Mutating a minibinder against an Amycolatopsis recombinase domain

The target was a resolvase/invertase-type recombinase catalytic domain-containing protein from Amycolatopsis.

Target sequence: MTEMTWLYNPAERGQSAEAWAIYRELFTKGITAAYIDLNDIGWNGDRQLSLRNFAALWRTYAAAGARHLVVFGGAADGEVAREYAALVPDAVLTVRRV

Starting binder sequence: MKLEDFVPLIDEDGPAVIQFGGKSLNILLDEDKDEYVVISYDIDGNKTIKDYKKEDFDINEYLD

Structure prediction before any mutation:
Amino acid sequence: MTEMTWLYNPAERGQSAEAWAIYRELFTKGITAAYIDLNDIGWNGDRQLSLRNFAALWRTYAAAGARHLVVFGGAADGEVAREYAALVPDAVLTVRRV
Amino acid sequence: MKLEDFVPLIDEDGPAVIQFGGKSLNILLDEDKDEYVVISYDIDGNKTIKDYKKEDFDINEYLD
């Protein structure tokens, strides 16, 4: 089971202090977790590249023992979050507007 | 298991990830440029993204 938390902000921001704070709380507790900002991994607006990079990153984190994943999705809401969650085996997805 | 012992798999098949000392790195390959894209967060969450030619990338720059 993988805890996947997706945070997004409709106001076109490039990163989220709240998403990082959630990741930092996991790190502080000694919980291995991934942090992925979708804005960084799909350059030139390329959704297919973004999906491939996301899956590859998560596979690498999971192989290292991660079972928690914090994603900042930019302005991308729950419909997009579910598309990405399909690439995460056994994901329990939580979506939050920030 | 600690991610700080993880050796990056920077090859044709995948990215590398490194986390230690409160820092986090995601290392991706830009196949069009044949360059590494290194996404780095410091302990406070300040993000830096840098592109490296493969021969110029030195992971030790980030391990301090």

Every structure and every effect on binding described here was computed, not measured.

The first variant, A16S/N26H/L28M, scored below the starting design, which remained the parent. The binder's His26 preserved the hydrogen bonds of Asn26 to the target's Tyr35 backbone and Tyr61, while Ser16 made only glancing contact. Met28 gave up the packing of Leu28 against target Trp43 and Leu57, a plausible cost, although the mutations were not separated.

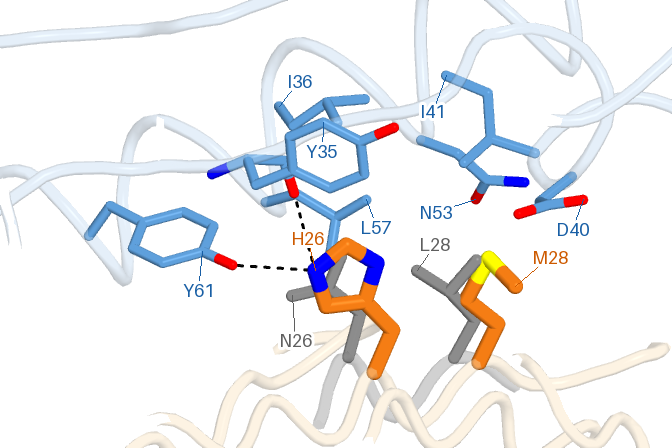
N26H and L28M are shown near target Tyr35, Ile41, Leu57 and Tyr61, with old side chains gray, new ones orange and target residues blue. Each close-up shows one of several predicted models, with close polar atoms joined by dashes; a bond that most other predictions lack is treated as absent in the text.

With Q19A/N26H/Y41R, predicted binding was improved, and this variant became the parent. Like the tyrosine it replaced, Arg41 lay against target Trp20 and Tyr35, but it also formed salt bridges with Asp37 and Asp40 and a hydrogen bond to Gln15. His26 maintained the asparagine's contacts, whereas Ala19 lost hydrogen bonds to target Tyr23 and the Ala33 backbone. A positive charge beside the acidic patch may have outweighed that loss.

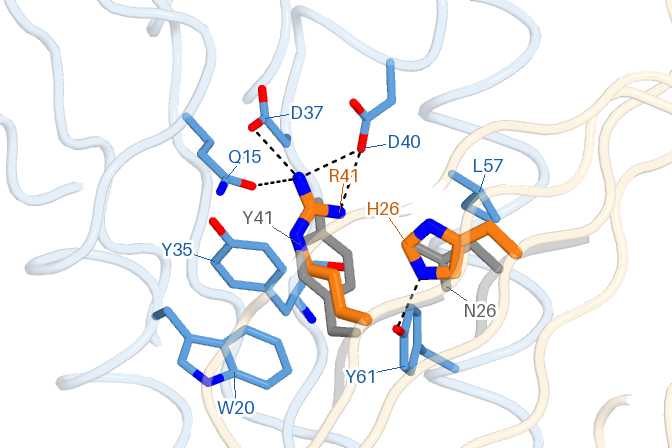
Y41R and N26H are shown with target Trp20, Tyr35, Asp37, Asp40 and Tyr61.

K23N/H26E/R41S was expected to reduce affinity greatly, and the binder could not be placed reliably. Lys23 had been peripheral, but His26 and Arg41 had been closely engaged. Removing positive charges while adding a negative one probably suited the target's Asp37 and Asp40 poorly.

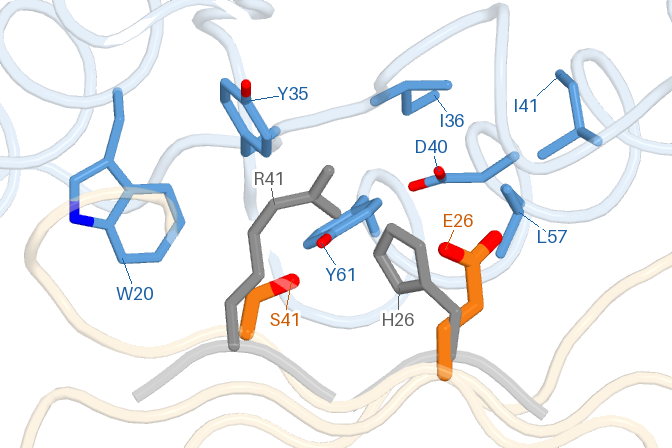
R41S and H26E are overlaid on the parent's pose near target Trp20, Tyr35 and Asp40.

I43V left predicted binding essentially unchanged and was not adopted. Valine lost the isoleucine's packing against target Arg24 but retained the backbone hydrogen bond to Trp20, suggesting that this side-chain contact contributed little.

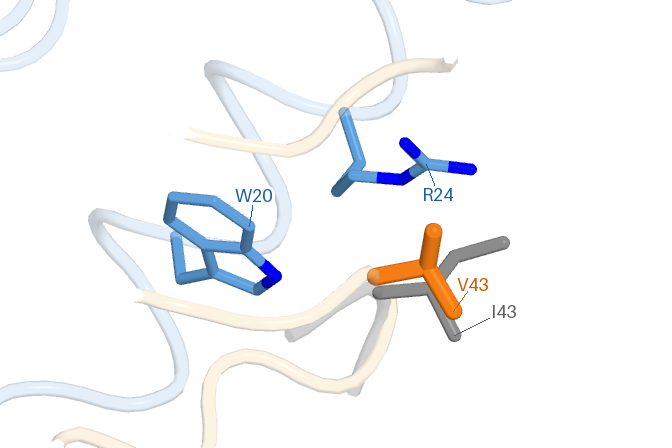
I43V is shown beside target Trp20 and Arg24.

The V37N variant was expected to be a weaker binder. Val37 had rested against target Trp43, whereas asparagine found no stable partner, and the binder's Leu28 and Asp30 also lost that tryptophan. A polar amide was probably a poor substitute beside the aromatic ring.

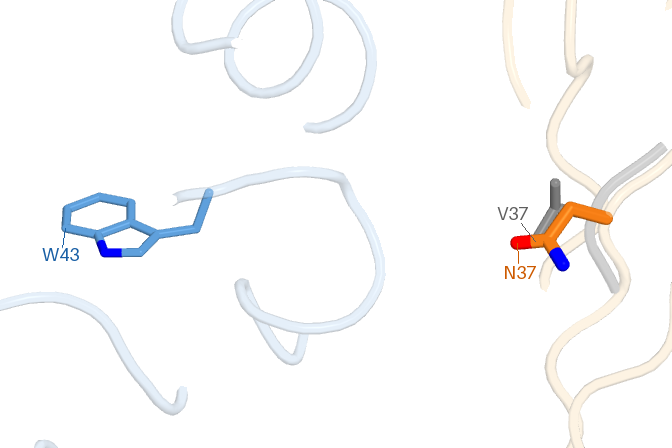
V37N is shown with target Trp43.

V17P/H26L/I49E scored far below the parent and gave no trustworthy bound structure. Proline could have distorted the first strand, where Val17 had contacted target Leu57, Thr60 and Tyr61. Leucine lacked the hydrogen-bonding side chain of His26, and Glu49 put an acid near target Asp40, so any of these could have contributed.

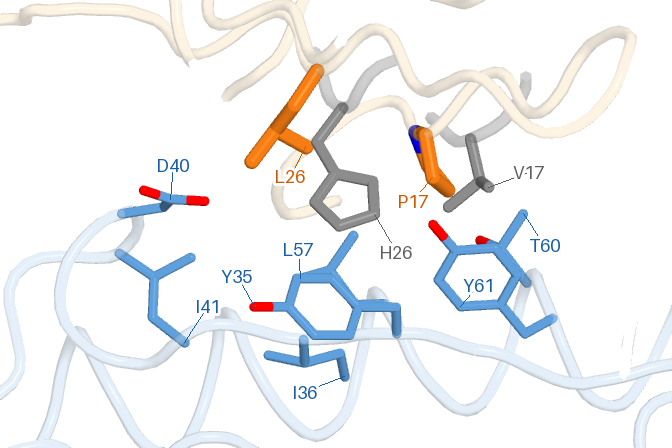
H26L and V17P are shown near target Tyr35, Leu57, Thr60 and Tyr61.

D5E/F6Q/R41D was predicted to be severely damaging, and the binder sat differently on the target. Gln6 lost the contact of Phe6 with target Ala64, and neither Glu5 nor Asp41 engaged steadily. The charge reversal at binder position 41 probably turned attraction to target Asp37 and Asp40 into repulsion.

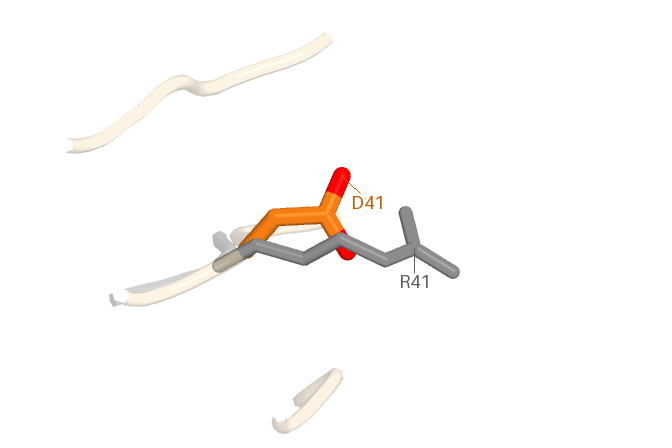
R41D is shown with the parent overlaid on the variant's pose.

V17Q alone was expected to reduce affinity sharply, leaving the binder's placement uncertain. A longer, polar side chain apparently did not fit where valine had nestled against target Leu57, Thr60 and Tyr61.

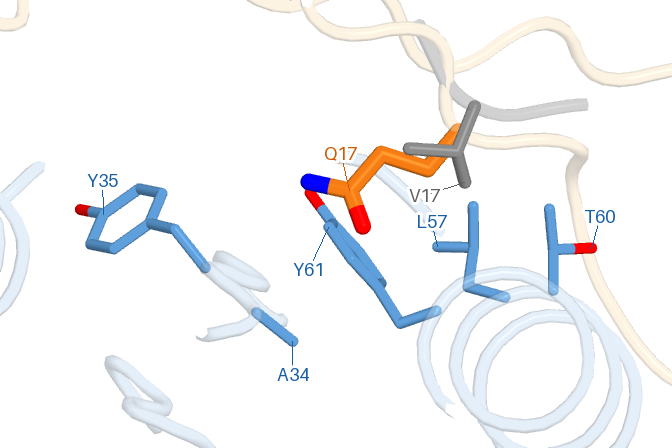
V17Q is overlaid on the parent's pose beside target Leu57, Thr60 and Tyr61.

With V37L, predicted binding was greatly reduced. As with asparagine, binder residues 28, 30 and 37 all lost contact with target Trp43, and here the Gly22 backbone also lost its hydrogen bond to target Arg24. Since leucine is also hydrophobic, valine's compact, beta-branched shape seemed to matter.

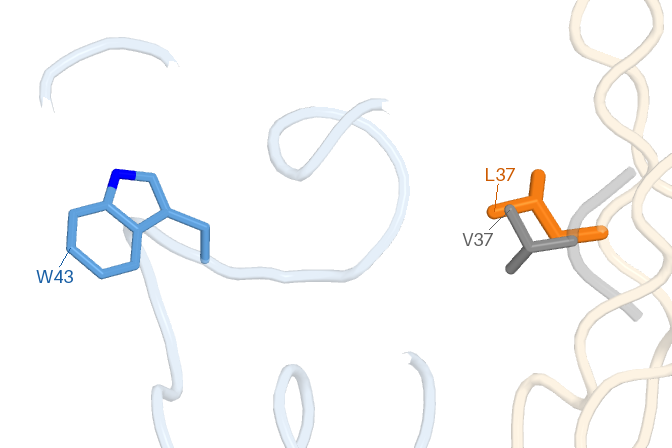
V37L is shown with target Trp43.

D5P scored far below the parent. Asp5 had only grazed target Ala64, yet with proline there, the binder's His26 stopped packing against target Tyr61, and its Leu28 and Asp30 left target Trp43. Proline may have disturbed the first helix and shifted the binding face, but local contacts did not explain the result.

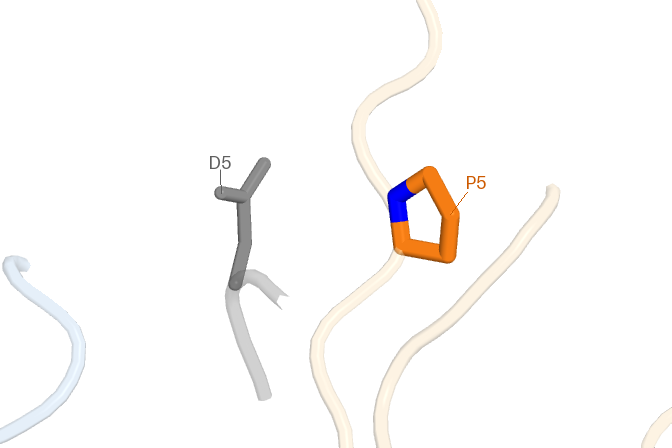
D5P is shown with the parent overlaid on the variant's pose.

V17A/S24T was expected to enhance affinity and was carried forward. Ala17 still touched target Leu57 and Tyr61, and its backbone now hydrogen-bonded to Thr60. Thr24 packed against target Trp20 and Tyr23, where serine had merely brushed Trp20. A closer approach of the strand, threonine's extra methyl group, or both may have offset losses elsewhere, including the contact of binder Val37 with target Trp43.

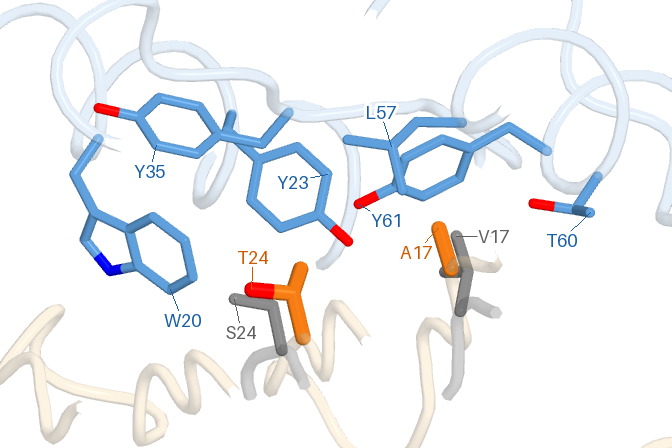
V17A and S24T are shown with target Trp20, Tyr23, Leu57, Thr60 and Tyr61.

Against this new parent, A17S/R41L/I43E was expected to be a weaker binder. Ser17 added hydrogen bonds to target Leu57, Thr60 and Tyr61, and Glu43 kept the backbone bond to target Trp20. Leu41 still lay against target Trp20 and Tyr35 but could not form the arginine's salt bridges, the likeliest cost.

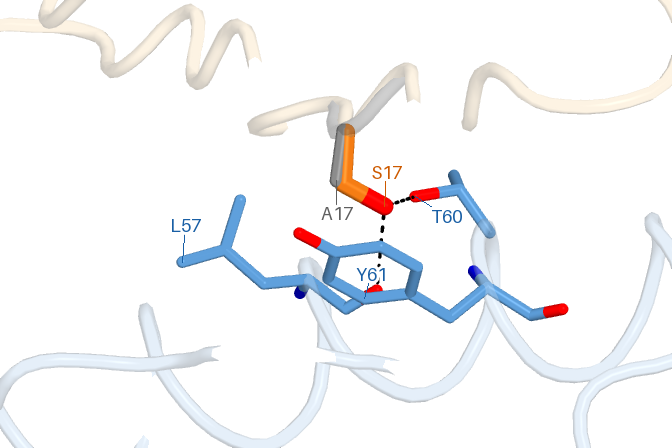
A17S is shown beside target Leu57, Thr60 and Tyr61.

P15F/A16Q/H26K was predicted to be highly damaging, with no dependable bound arrangement. Pro15 had sat against target Asn53 and Ala56, where phenylalanine may have been too bulky, while Ala16 had hardly participated. Lysine may also have failed to reproduce the hydrogen bonds and packing of the His26 ring.

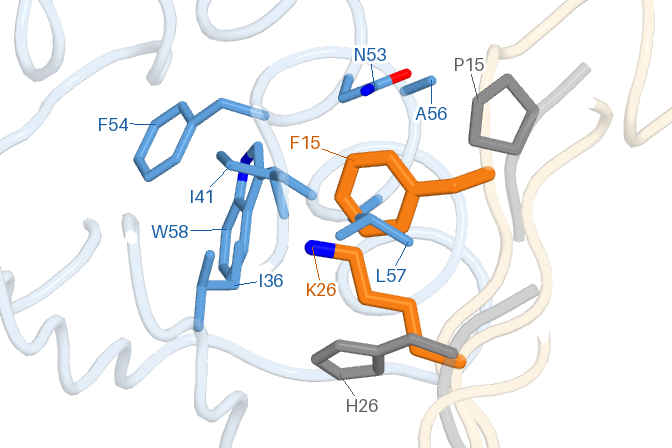
P15F and H26K are overlaid on the parent's pose near target Ile36, Asn53, Ala56 and Leu57.

For T24W/L28F/I39Y, predicted binding was much reduced, and no reliable complex emerged. Thr24 had contacted target Trp20 and Tyr23, Leu28 had met target Ile41, Asn53 and Leu57, and Ile39 had touched target Asp40. Aromatic rings at all these positions probably overcrowded the interface.

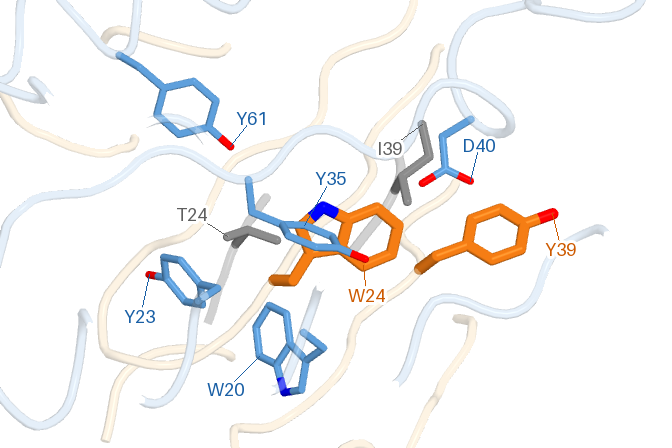
T24W and I39Y are shown with target Trp20, Tyr23, Tyr35 and Asp40.

P8K/G14I/D64N scored above the parent and replaced it. None of these binder positions contacted the target steadily before or after, so contacts did not explain the gain. A less negative overall charge or an effect on the fold was possible.

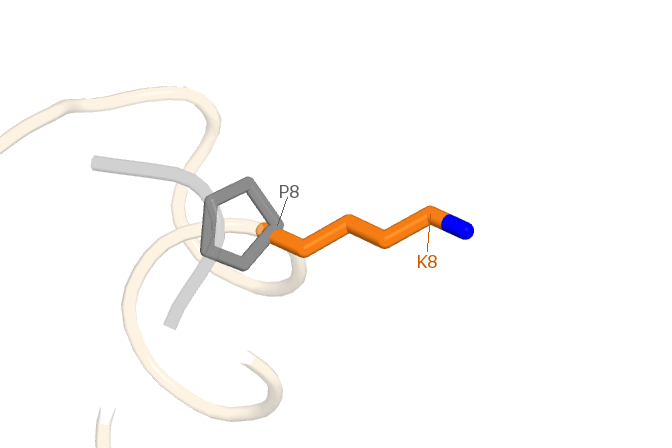
P8K is shown with no target residue close enough to draw.

E12N/T24F/L28W was expected to reduce affinity substantially. Asn12, like the glutamate before it, made no lasting contact, and Phe24 kept target Trp20 but lost Tyr23. Trp28 reached target Leu49 and hydrogen-bonded to the Asp40 backbone, but surrendered the leucine's contacts with Trp43 and Leu57. The binder's Ala17 and Asp30 also lost packing, suggesting that the larger rings displaced their neighbours.

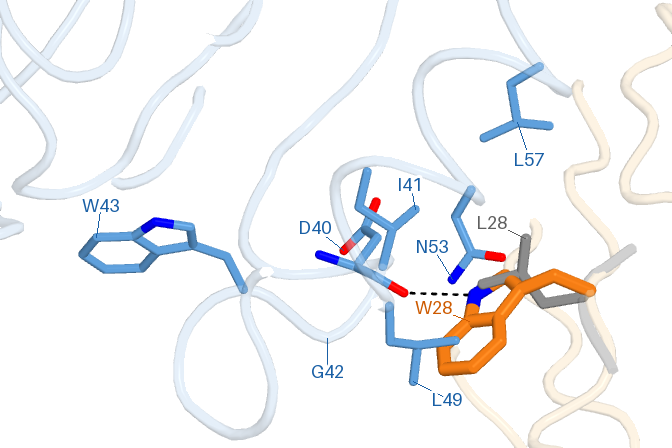
L28W is shown among target Asp40, Ile41, Trp43, Leu49 and Leu57.

V7L was predicted to be advantageous and was kept in the parent. Neither valine nor leucine at this position in the first helix engaged the target steadily. Leucine's greater helix propensity might have helped indirectly, but the contacts offered no explanation.

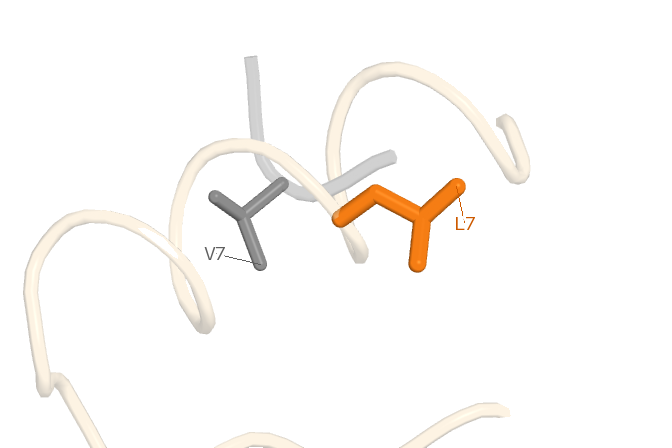
V7L is shown with no target residue close enough to draw.

With A16F/R41K, predicted binding was reduced. Phe16 touched target Thr60 just as alanine had. Lys41 stayed against target Trp20 and Tyr35 but lost the salt bridges to Asp37 and Asp40. The binder's Lys47 picked up target Asp37, while its Asp44 lost a salt bridge to target Arg24. Arginine's longer reach and broad guanidinium group may have mattered beyond charge alone, although A16F could have contributed.

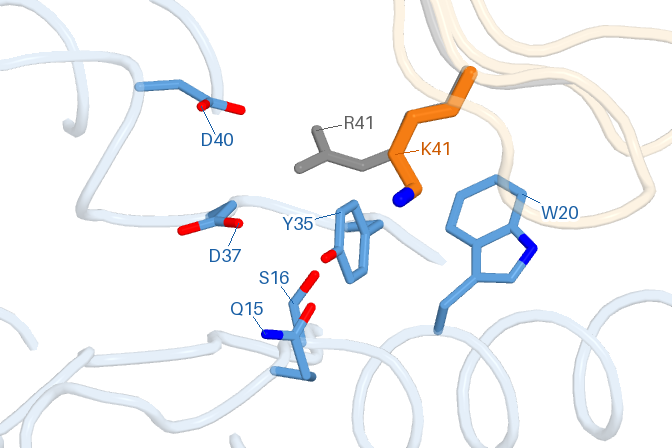
R41K is shown with target Trp20, Tyr35, Asp37 and Asp40.

A17D/G45I was expected to be a far weaker binder, and its position on the target was unresolved. Aspartate probably buried a charge where Ala17 had fitted against target Thr60 and Tyr61. Replacing Gly45, which had only skimmed target Gln15 and Trp20, may also have strained the binder's backbone.

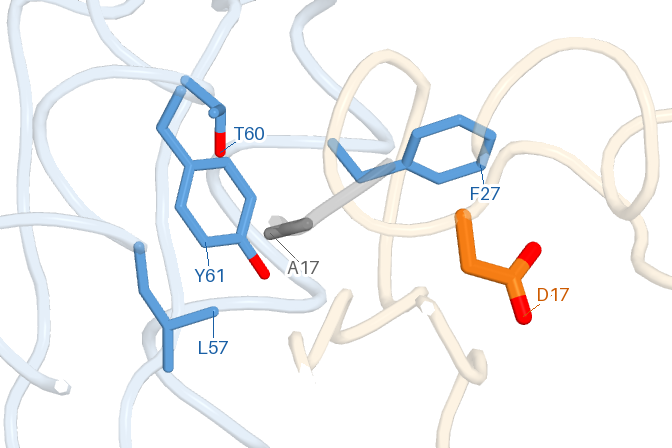
A17D is overlaid on the parent's pose near target Phe27, Leu57, Thr60 and Tyr61.

The best design overall carried V7L/P8K/G14I/V17A/Q19A/S24T/N26H/Y41R/D64N. It scored far above the starting design, and its interface was predicted with confidence.

Final binder sequence: MKLEDFLKLIDEDIPAAIAFGGKTLHILLDEDKDEYVVISRDIDGNKTIKDYKKEDFDINEYLN

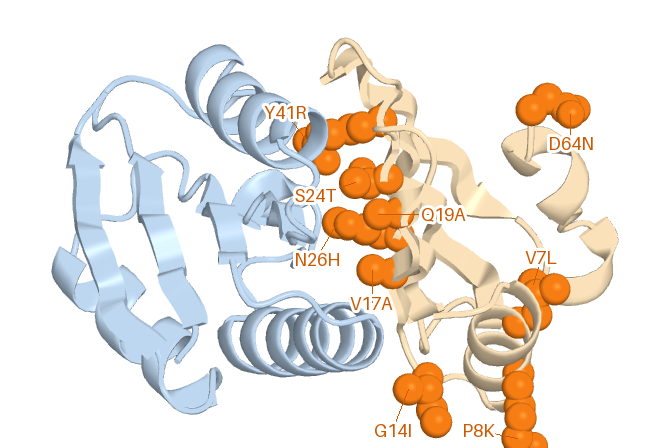
The final complex is shown with the target pale blue, the binder pale orange and side chains that differ from the start as orange spheres.

Taken together, the predictions favored a binder whose strands presented mostly compact side chains, along with arginine at position 41 to lie against target Trp20 and Tyr35 and pair with Asp37 and Asp40. They favored a small nonpolar residue such as alanine at binder position 17 beside target Thr60 and Tyr61, and threonine at 24 against target Trp20 and Tyr23. Binder position 26 suited histidine or asparagine, hydrogen-bonded to the target's Tyr35 backbone and Tyr61, while the binder's Leu28 and Val37 suited the hydrophobic patch around target Trp43. Binder position 43 appeared to contribute mainly through its backbone.

The predictions disfavored glutamine at binder position 17, asparagine or leucine at 37, and proline at 5, each tested alone. Less certainly, because the mutations came in groups, they argued against replacing Arg41, placing proline or aspartate at 17, putting leucine or a charged residue at 26, and crowding positions 24 and 28 with aromatic rings.